Client: My target is a CGNR zinc finger domain-containing protein from an unclassified Methylosinus, possibly just one domain of it. The site is mostly helical, bordered by strands and loops.

Target sequence: MGARGGDRWFEQATKVELKSAWETRAALRELFDKISAGEAISARRLEPIDRLLGSVAIRERLILRDGHVALAEEARIEKDVVATTVARDFAQFVCEAEPARMKRCANPACSMVFYDRGRNNIRRWCTMAICGNRDKVAQYRAHKAREK

My starting design is a 72-residue minibinder: MRTEEEEREFLNLLMKEFDKQGPSLKGAFFLLLLSVPGSSEELMLESINYLKKSIKRERERERERERERERE

In silico complex, binder last:
């Protein structure tokens, strides 16, 4: 089925969604930093994210799985879908994450955060294709400047 | 070197990387939202729209996997 002129499966974000996304980003960046630094976390610090999680409806479903009846749980998110999905993703991730591997990119011009999956936990940049190459270019320019 | 155009370039490359790995990787949505520059409403709007699209695709993949398992 080819697309027609009414193909609008991507809607623009609303002002309410934008405000919620900024607030969620801010709360999660604070938590990310404290967790990565091994700092104590108060329950108050968790409240904004936990509030989003509280809006998730867990529904039981009776389904067929491999031809047999099974009882399954389905998570339903109907309001503030982006912020709530991000909050769930954070909760699932951070409970198993190693804090020392949670990092901000070493490039001061970059706002990216990442999780270092390397064997020795020595990664400094979000990705070599984005920020590692930029550091190489800056080092090259500094070297060239000294040769003058 | 911290122009809005450079921040857009970084975010676009990050989105391409997430597209290659898929939304099933734990932390993908969380790390993307946290990586949006704090000063750019335009980039946040683009990120929200990208995330909405990615969430819709993952929900459709889940429904298709369930239909396939039900047929087996």
């Amino acid at each position: 089925m080819g697309a027609r002129g009414g193909d609008r499966w991507f809607e623009q974000a609303t002002k309410v969604e934008l405000k919620s996304a900024w607030e969620t980003r801010a709360a999660l960046r604070e938590l990310f930093d404290k967790i990565s630094a091994g700092e104590a976390i108060s329950a108050r610090r968790l409240e904004p994210i936990d509030r989003l999680l509280g809006s998730v409806a867990i529904r039981e479903r009776l389904i067929l799985r491999d031809g047999h009846v099974a009882l399954a749980e389905e998570a339903r998110i109907e309001k503030d879908v982006v912020a709530t999905t991000v909050a769930r993703d954070f909760a699932q991730f951070v409970c198993e994450a190693e804090p020392a591997r949670m990092k901000r990119c070493a490039n001061p011009a970059c706002s990216m955060v990442f999780y270092d999956r390397g064997r020795n936990n020595i990664r400094r940049w979000c990705t070599m294709a984005i920020c590692g190459n930029r550091d190489k270019v800056a080092q090259y320019r500094a070297h060239k400047a000294r040769e003058k | 070197m911290r122009t809005e155009e450079e921040e857009r370039e970084f975010l676009n490359l990050l989105m391409k990387e997430f597209d290659k790995q898929g939304p099933s990787l734990k932390g993908a949505f969380f790390l993307l939202l946290l990586s949006v520059p704090g000063s750019s409403e335009e980039l946040m709007l683009e990120s929200i729209n990208y995330l909405k699209k990615s969430i819709k695709r993952e929900r459709e993949r889940e429904r298709e996997r369930e239909r396939e398992r039900e047929r087996e």

Consultant: All structures and binding outcomes here are computed rather than measured. The binder's second helix lies against target Phe32, Asp89, Phe90 and Val113. Its first helix meets target Met112 and Ile130, and its third runs past target Leu18, Trp22 and Val82. Each trial mutates the baseline, meaning the best binder so far.

Client: Take valine 36 to tryptophan with serine 39 to alanine, both in a loop. Val36's backbone hydrogen-bonds to target Arg25, and Ser39 grazes target Trp22. Does the binder bind more or less avidly?

Consultant: Far less avidly, the predictions suggest. Trp36 adds packing on target Arg25, but the backbone of binder residues 27 to 29 loses its hydrogen bonds to target Asp89. One or both mutations may unseat the second helix.

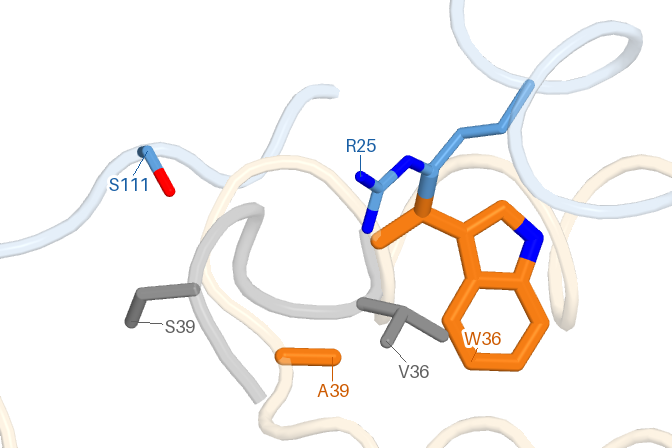
Valine 36 to tryptophan and serine 39 to alanine near target Arg25 and Ser111, with old side chains gray, new ones orange and target residues blue. Only one of the repeated predictions is pictured each time, with dashes for its possible hydrogen bonds; some don't hold up in repeat predictions, and the text doesn't count them.

Client: Lysine 26 to proline changes a loop residue salt-bridged to target Glu96. I need a binder at least as good as the baseline. Does this clear that bar?

Consultant: Yes, it is predicted to surpass it, and becomes the baseline. The salt bridge goes, and Pro26's backbone hydrogen-bonds to target Arg117. Proline restricts backbone motion, so it may preshape the loop leading into the second helix.

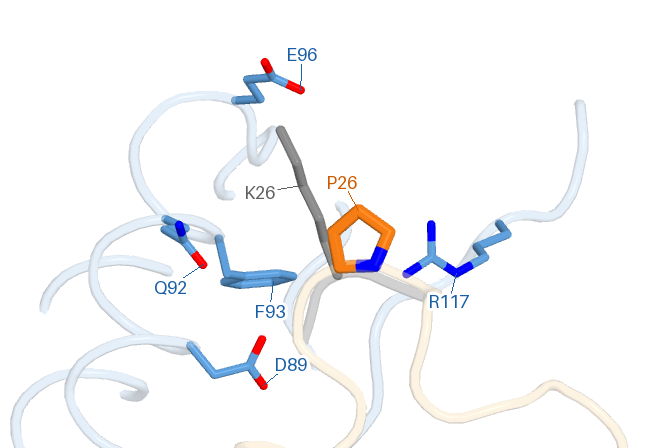
Lysine 26 to proline, with target Asp89, Glu96 and Arg117.

Client: Leu34, in the second helix, packs against target Leu28, Arg29, Phe32 and Val113. Would leucine 34 to alanine outcompete the baseline?

Consultant: Plausibly not; they look evenly matched in the model. Ala34 loses that packing but keeps the backbone hydrogen bond to target Arg29. Small gains elsewhere may compensate.

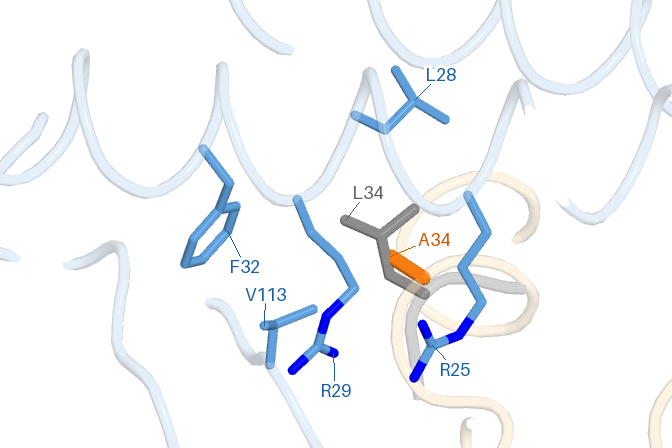
Leucine 34 to alanine, with target Leu28, Arg29, Phe32 and Val113.

Client: In the same helix, Phe29 rests on target Thr85 and Asp89, and Leu31 on target Val113 and Phe114. Any binding benefit from phenylalanine 29 to methionine with leucine 31 to alanine?

Consultant: None; the pair is a predicted liability. Met29 keeps target Asp89 but leaves Thr85, while Ala31 hardly reaches target Val113. Reduced hydrophobic coverage is a likely cause, though neither mutation is isolated.

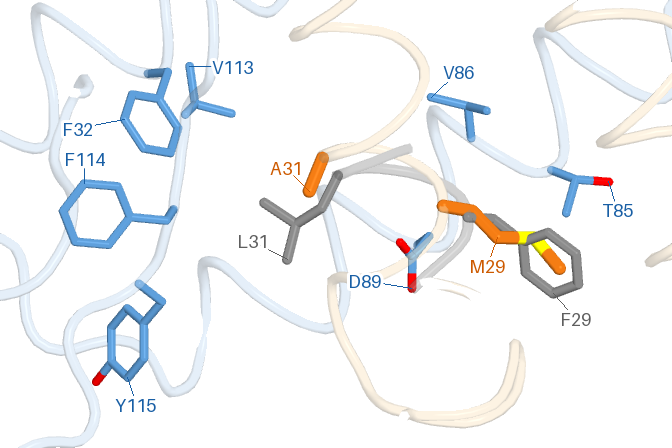
Phenylalanine 29 to methionine and leucine 31 to alanine, with target Thr85, Asp89, Val113 and Phe114.

Client: What would you expect from phenylalanine 29 to tyrosine with leucine 33 to tryptophan? Leu33, also in that helix, lies against target Arg25 and Val86.

Consultant: Expect roughly unchanged binding. Tyr29 preserves phenylalanine's contacts. Trp33 extends to target Ala21 and Trp22, hydrogen-bonding to the Ala21 backbone, while binder Ile48 loses its contact there. The larger ring may simply trade one contact for another.

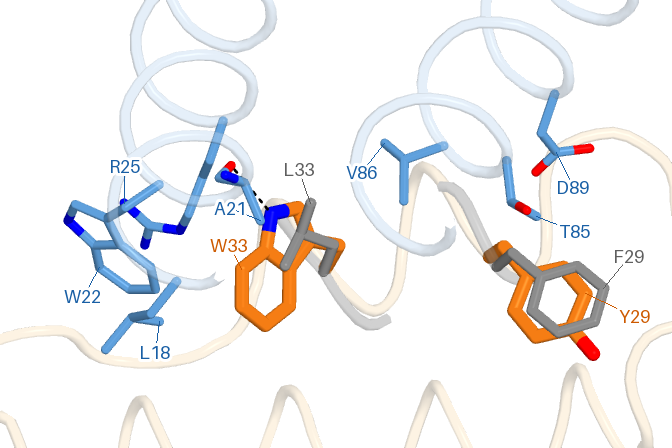
Leucine 33 to tryptophan and phenylalanine 29 to tyrosine, with target Ala21, Trp22, Arg25 and Thr85.

Client: Phe10, in the first helix, touches target Cys110 and Met112. After phenylalanine 10 to glutamine with leucine 31 to isoleucine, is binding more or less avid?

Consultant: Apparently neither; predicted binding looks unchanged. Gln10 lies against target Met112 and Ile130, so a ring seems dispensable here. Ile31 retains leucine's partners, target Val113 and Phe114, as suits a similarly sized hydrophobe.

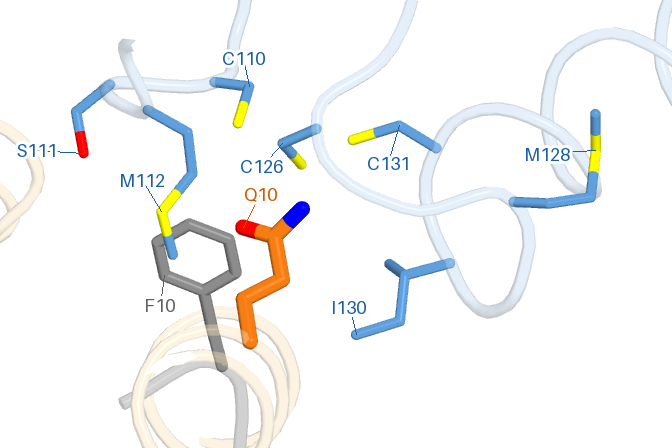
Phenylalanine 10 to glutamine, with target Cys110, Met112 and Ile130.

Client: Leu14, in the first helix, packs against target Met112, and loop residue Pro37 brushes target Trp22, Arg25 and Ser111. Does leucine 14 to phenylalanine with proline 37 to leucine at least match the baseline?

Consultant: No, it is predicted to fall short. Phe14 adds target Ile130 and Leu37 stays peripheral, but binder Arg59 loses its hydrogen bond to target Ile77. Either the bulkier ring or a loop loosened by removing proline could be responsible.

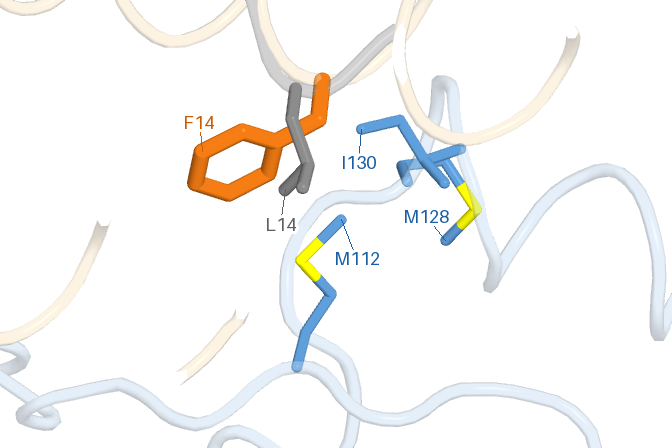
Leucine 14 to phenylalanine, with target Met112, Met128 and Ile130.

Client: Glu41, in the third helix, leans on target Leu18. Would glutamate 41 to methionine outcompete the baseline?

Consultant: Probably not; the predictions put them level. Met41 finds no lasting partner, which suggests the original contact contributes little.

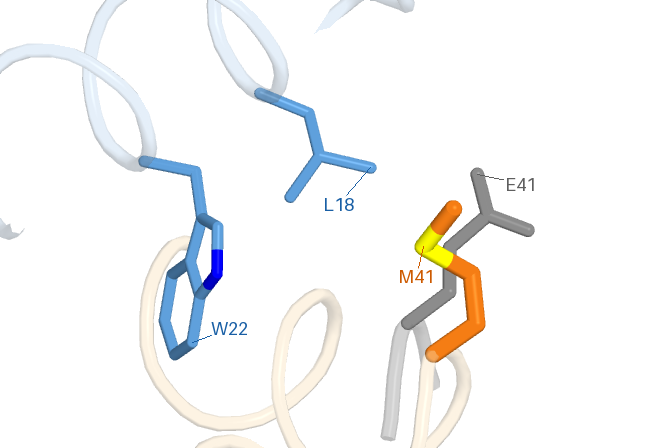
Glutamate 41 to methionine, with target Leu18 and Trp22.

Client: Any benefit from leucine 51 to alanine with glutamate 72 to serine? Leu51, in the third helix, contacts target Val82; terminal Glu72 has no stable partner.

Consultant: None; modelled binding weakens. Ala51 still touches target Val82, and Ser72 gains a hydrogen bond to target Asp66. Alanine may bury less hydrophobic surface, but the contacts don't settle the cause.

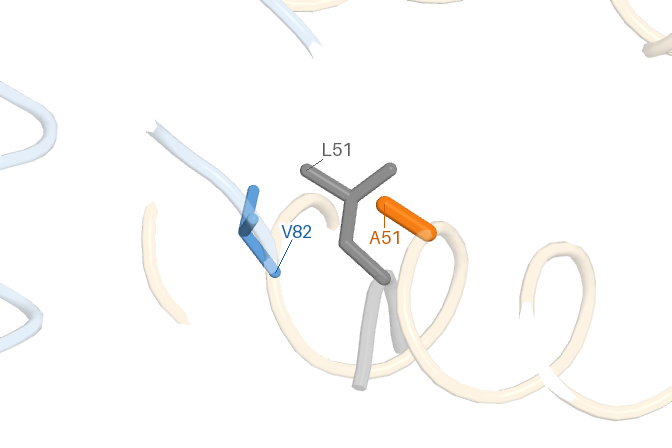
Leucine 51 to alanine, with target Val82.

Client: What would you expect from leucine 14 to tryptophan alone, where leucine meets target Met112?

Consultant: Expect weaker binding, likely. Trp14 still meets target Met112 and gains nothing for its size. Together with the phenylalanine trial, this suggests that aromatic bulk fits poorly here.

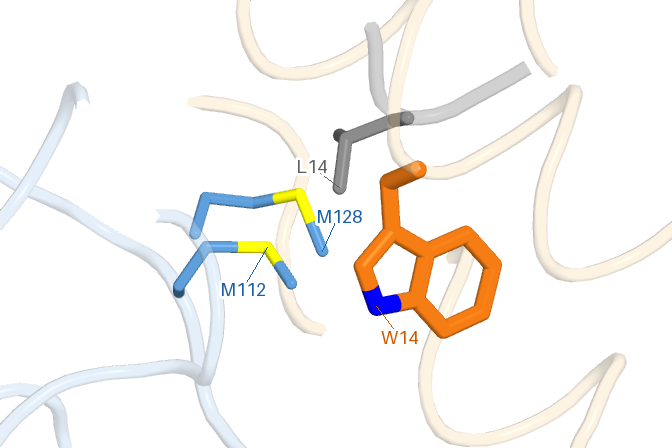
Leucine 14 to tryptophan, with target Met112 and Met128.

Client: Consider leucine 13 to glutamine with leucine 34 to phenylalanine. Leu13 has no consistent contact in this baseline; Leu34 sits against target Leu28, Arg29, Phe32 and Val113. More or less avid?

Consultant: Less avid, by prediction. Gln13 touches target Ile130 and Phe34 adds target Phe90, but binder Ser35 loses its backbone hydrogen bond to target Ser111. The ring may displace its neighbour, although glutamine could share the blame.

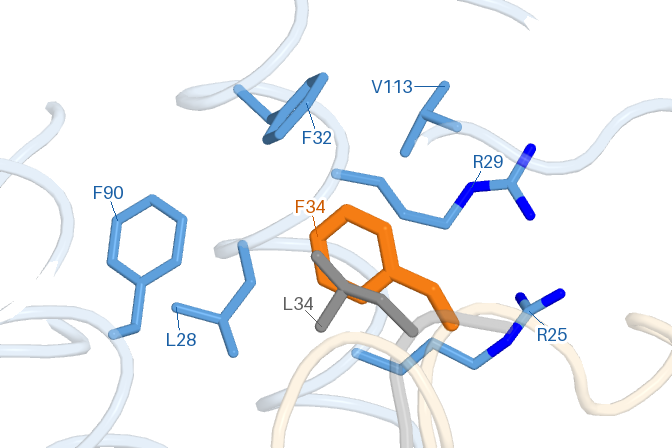
Leucine 34 to phenylalanine, with target Leu28, Phe32, Phe90 and Val113.

Client: Ser35 ends the second helix, touching target Met112 and hydrogen-bonding to target Ser111 and Val113. Ile55, in the third, covers target Val81, Val82 and Thr85. Does serine 35 to tryptophan with isoleucine 55 to tyrosine meet the baseline's standard?

Consultant: No, it falls far short in the predictions. Trp35 keeps target Met112 but forfeits the hydrogen bonds, and Tyr55 retains only target Val81. Both sites probably suit compact side chains, though their effects are mixed here.

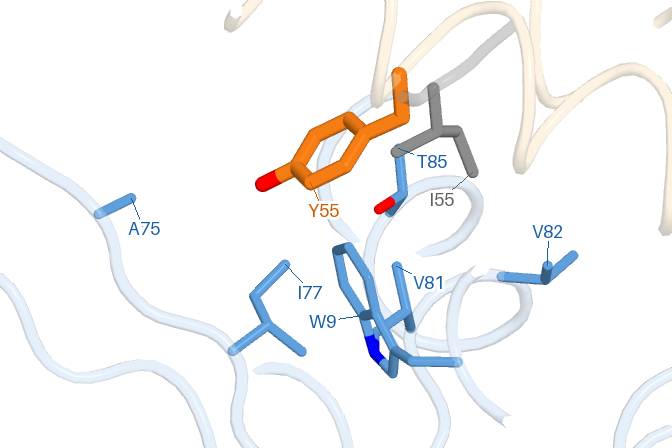
Isoleucine 55 to tyrosine, with target Val81, Val82 and Thr85.

Client: Would isoleucine 55 to phenylalanine alone, on that same patch, outcompete the baseline?

Consultant: No, it is predicted to lose. Phe55 keeps target Thr85 but abandons Val81 and Val82 for Trp9, and binder Arg59 lets go of target Ile77. Branched isoleucine appears to fit those valines better than a flat ring.

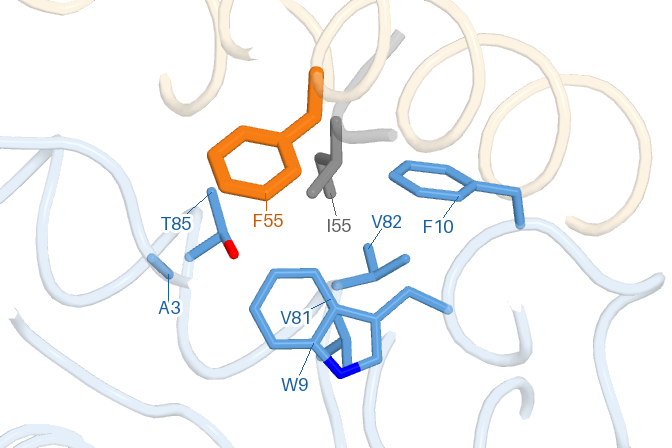
Isoleucine 55 to phenylalanine, with target Trp9, Val81, Val82 and Thr85.

Client: Any benefit from leucine 14 to methionine, again opposite target Met112?

Consultant: No predicted benefit, no harm. Met14 leaves target Met112 and only skims Thr127. That contact seems expendable, so the aromatics' trouble may be bulk that a flexible chain avoids.

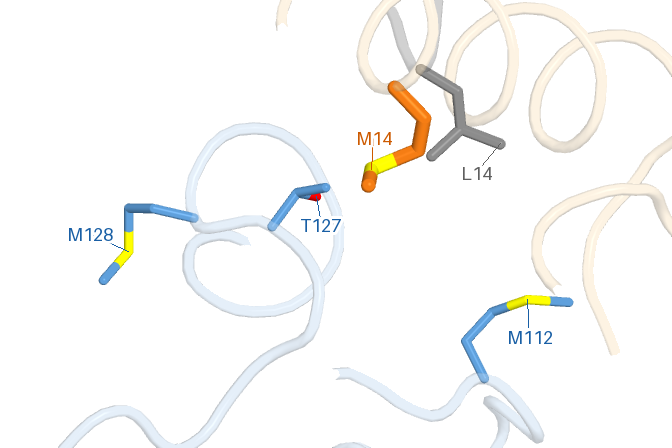
Leucine 14 to methionine, with target Met112, Thr127 and Met128.

Client: What would you expect from leucine 33 to glutamate with arginine 59 to phenylalanine? Leu33 contacts target Arg25 and Val86; Arg59, in the third helix, hydrogen-bonds to the target's Ile77 backbone.

Consultant: Expect much weaker binding. The binder shifts position, Glu33 has no settled contact, and Phe59 meets target Met1, Gly2 and Phe10. Binder Pro26 and Ala28 lose their hydrogen bonds to target Arg117 and Asp89. Putting charge at a hydrophobic contact and removing a hydrogen-bond donor could each contribute.

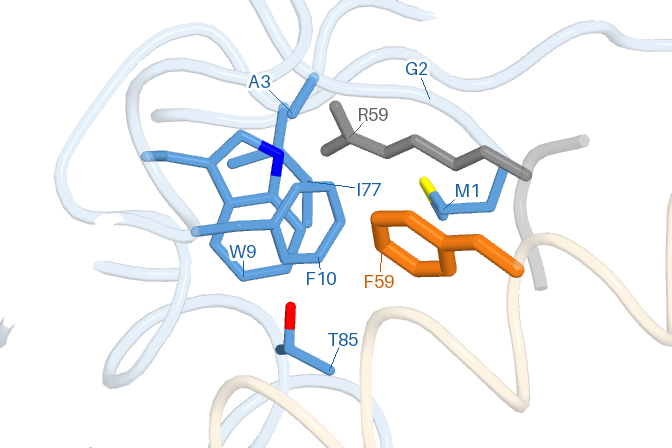
Arginine 59 to phenylalanine, with target Met1, Gly2, Phe10 and Ile77.

Client: Met44, in the third helix, nestles against target Leu18 and Trp22. After methionine 44 to leucine, is binding more or less avid?

Consultant: Apparently neither, as modelled. Leu44 keeps both partners, so either medium-sized hydrophobe seems to serve.

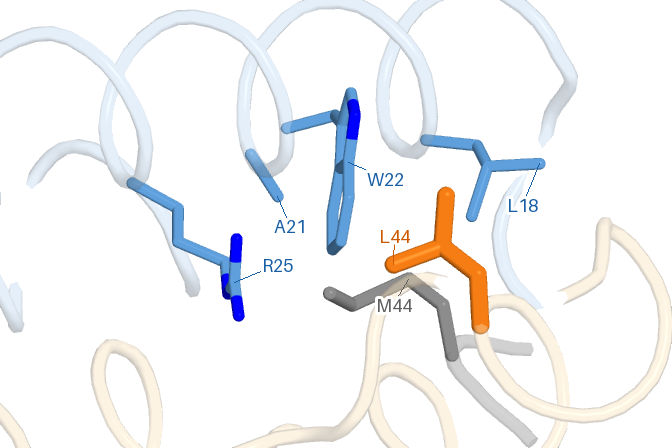
Methionine 44 to leucine, with target Leu18 and Trp22.

Client: Loop residue Gly22 has no regular target contact. Phe30, in the second helix, packs against target Leu28, Phe32, Asp89, Phe90 and Phe93. Does glycine 22 to aspartate with phenylalanine 30 to methionine clear the baseline's bar?

Consultant: Yes, the predictions put it ahead, making this the new baseline. Met30 trades target Leu28 and Phe32 for Val86 and keeps its backbone bond to Asp89. Binder Leu31 now reaches target Phe32, though Pro26 loses its bond to target Arg117. Flexible methionine may let the helix settle better, while Asp22, still without a partner, may affect loop shape or overall charge. Neither can be credited alone.

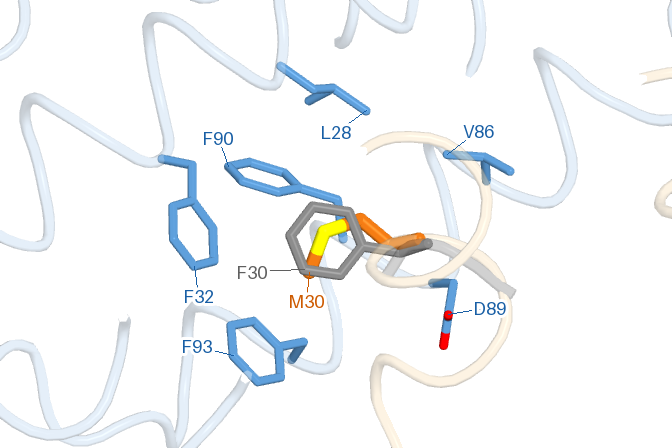
Phenylalanine 30 to methionine, with target Phe32, Val86, Asp89, Phe90 and Phe93.

Client: Lys16, in the first helix, makes no sustained target contact. Would lysine 16 to glutamate outcompete the baseline?

Consultant: Plausibly not; computed binding is about equal. Glu16 also stays clear, which probably explains why reversing the charge matters little. A distant salt bridge appears between binder Glu66 and target Arg65, without evident gain.

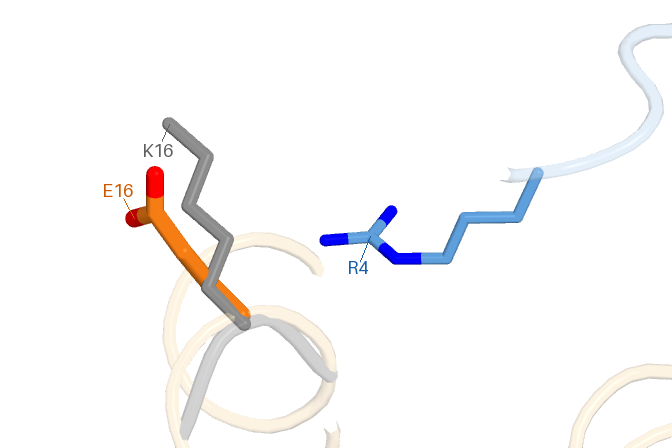
Lysine 16 to glutamate, with target Arg4.

Client: Any benefit from glutamate 41 to leucine? In this baseline, Glu41 only grazes target Leu18.

Consultant: No benefit and no harm predicted. Leu41 makes the same glancing contact. As with methionine, the position seems too peripheral to reward a hydrophobe.

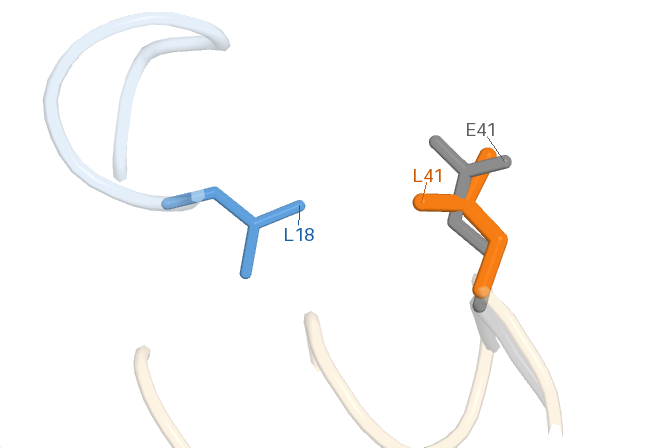
Glutamate 41 to leucine, with target Leu18.

Client: Which design comes out best overall?

Consultant: The one carrying lysine 26 to proline, glycine 22 to aspartate and phenylalanine 30 to methionine. It is predicted to bind far better than the start, with a confidently modelled interface.

Final sequence: MRTEEEEREFLNLLMKEFDKQDPSLPGAFMLLLLSVPGSSEELMLESINYLKKSIKRERERERERERERERE

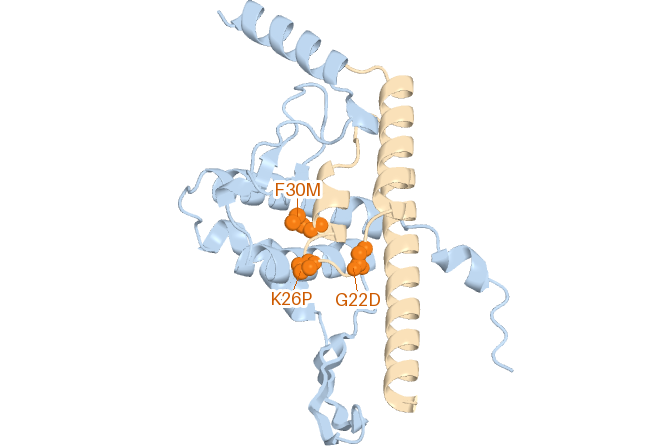
The final complex, target pale blue and binder pale orange, with side chains that differ from the start as orange spheres.

Client: So what does this target want from a binder?

Consultant: The predictions favor a well-seated second helix, with the backbone of binder residues 27 to 30 hydrogen-bonded to target Asp89 and proline just before them. They favor methionine at 30 against target Val86, Phe90 and Phe93, at least alongside Asp22, and leucine or isoleucine at 31 against target Val113 and Phe114. Position 33 seems to want a hydrophobe, even a large one, while 34 accepts leucine or alanine. Small, polar Ser35 appears worth keeping for its bonds to target Ser111 and Val113.

Along the third helix, the predictions favor methionine or leucine at 44 by target Trp22, Leu51 and Ile55 over target Val82, and Arg59 bonded to target Ile77. Binder positions 10, 16 and 41 look tolerant.

Avoid aromatics at binder positions 14 and 55. Be wary of rings at 34, 35, 36 and 59, and of charge at 33, though those appear only in paired mutations. Extra contacts seem to help little when they cost the hydrogen bonds that position the binder.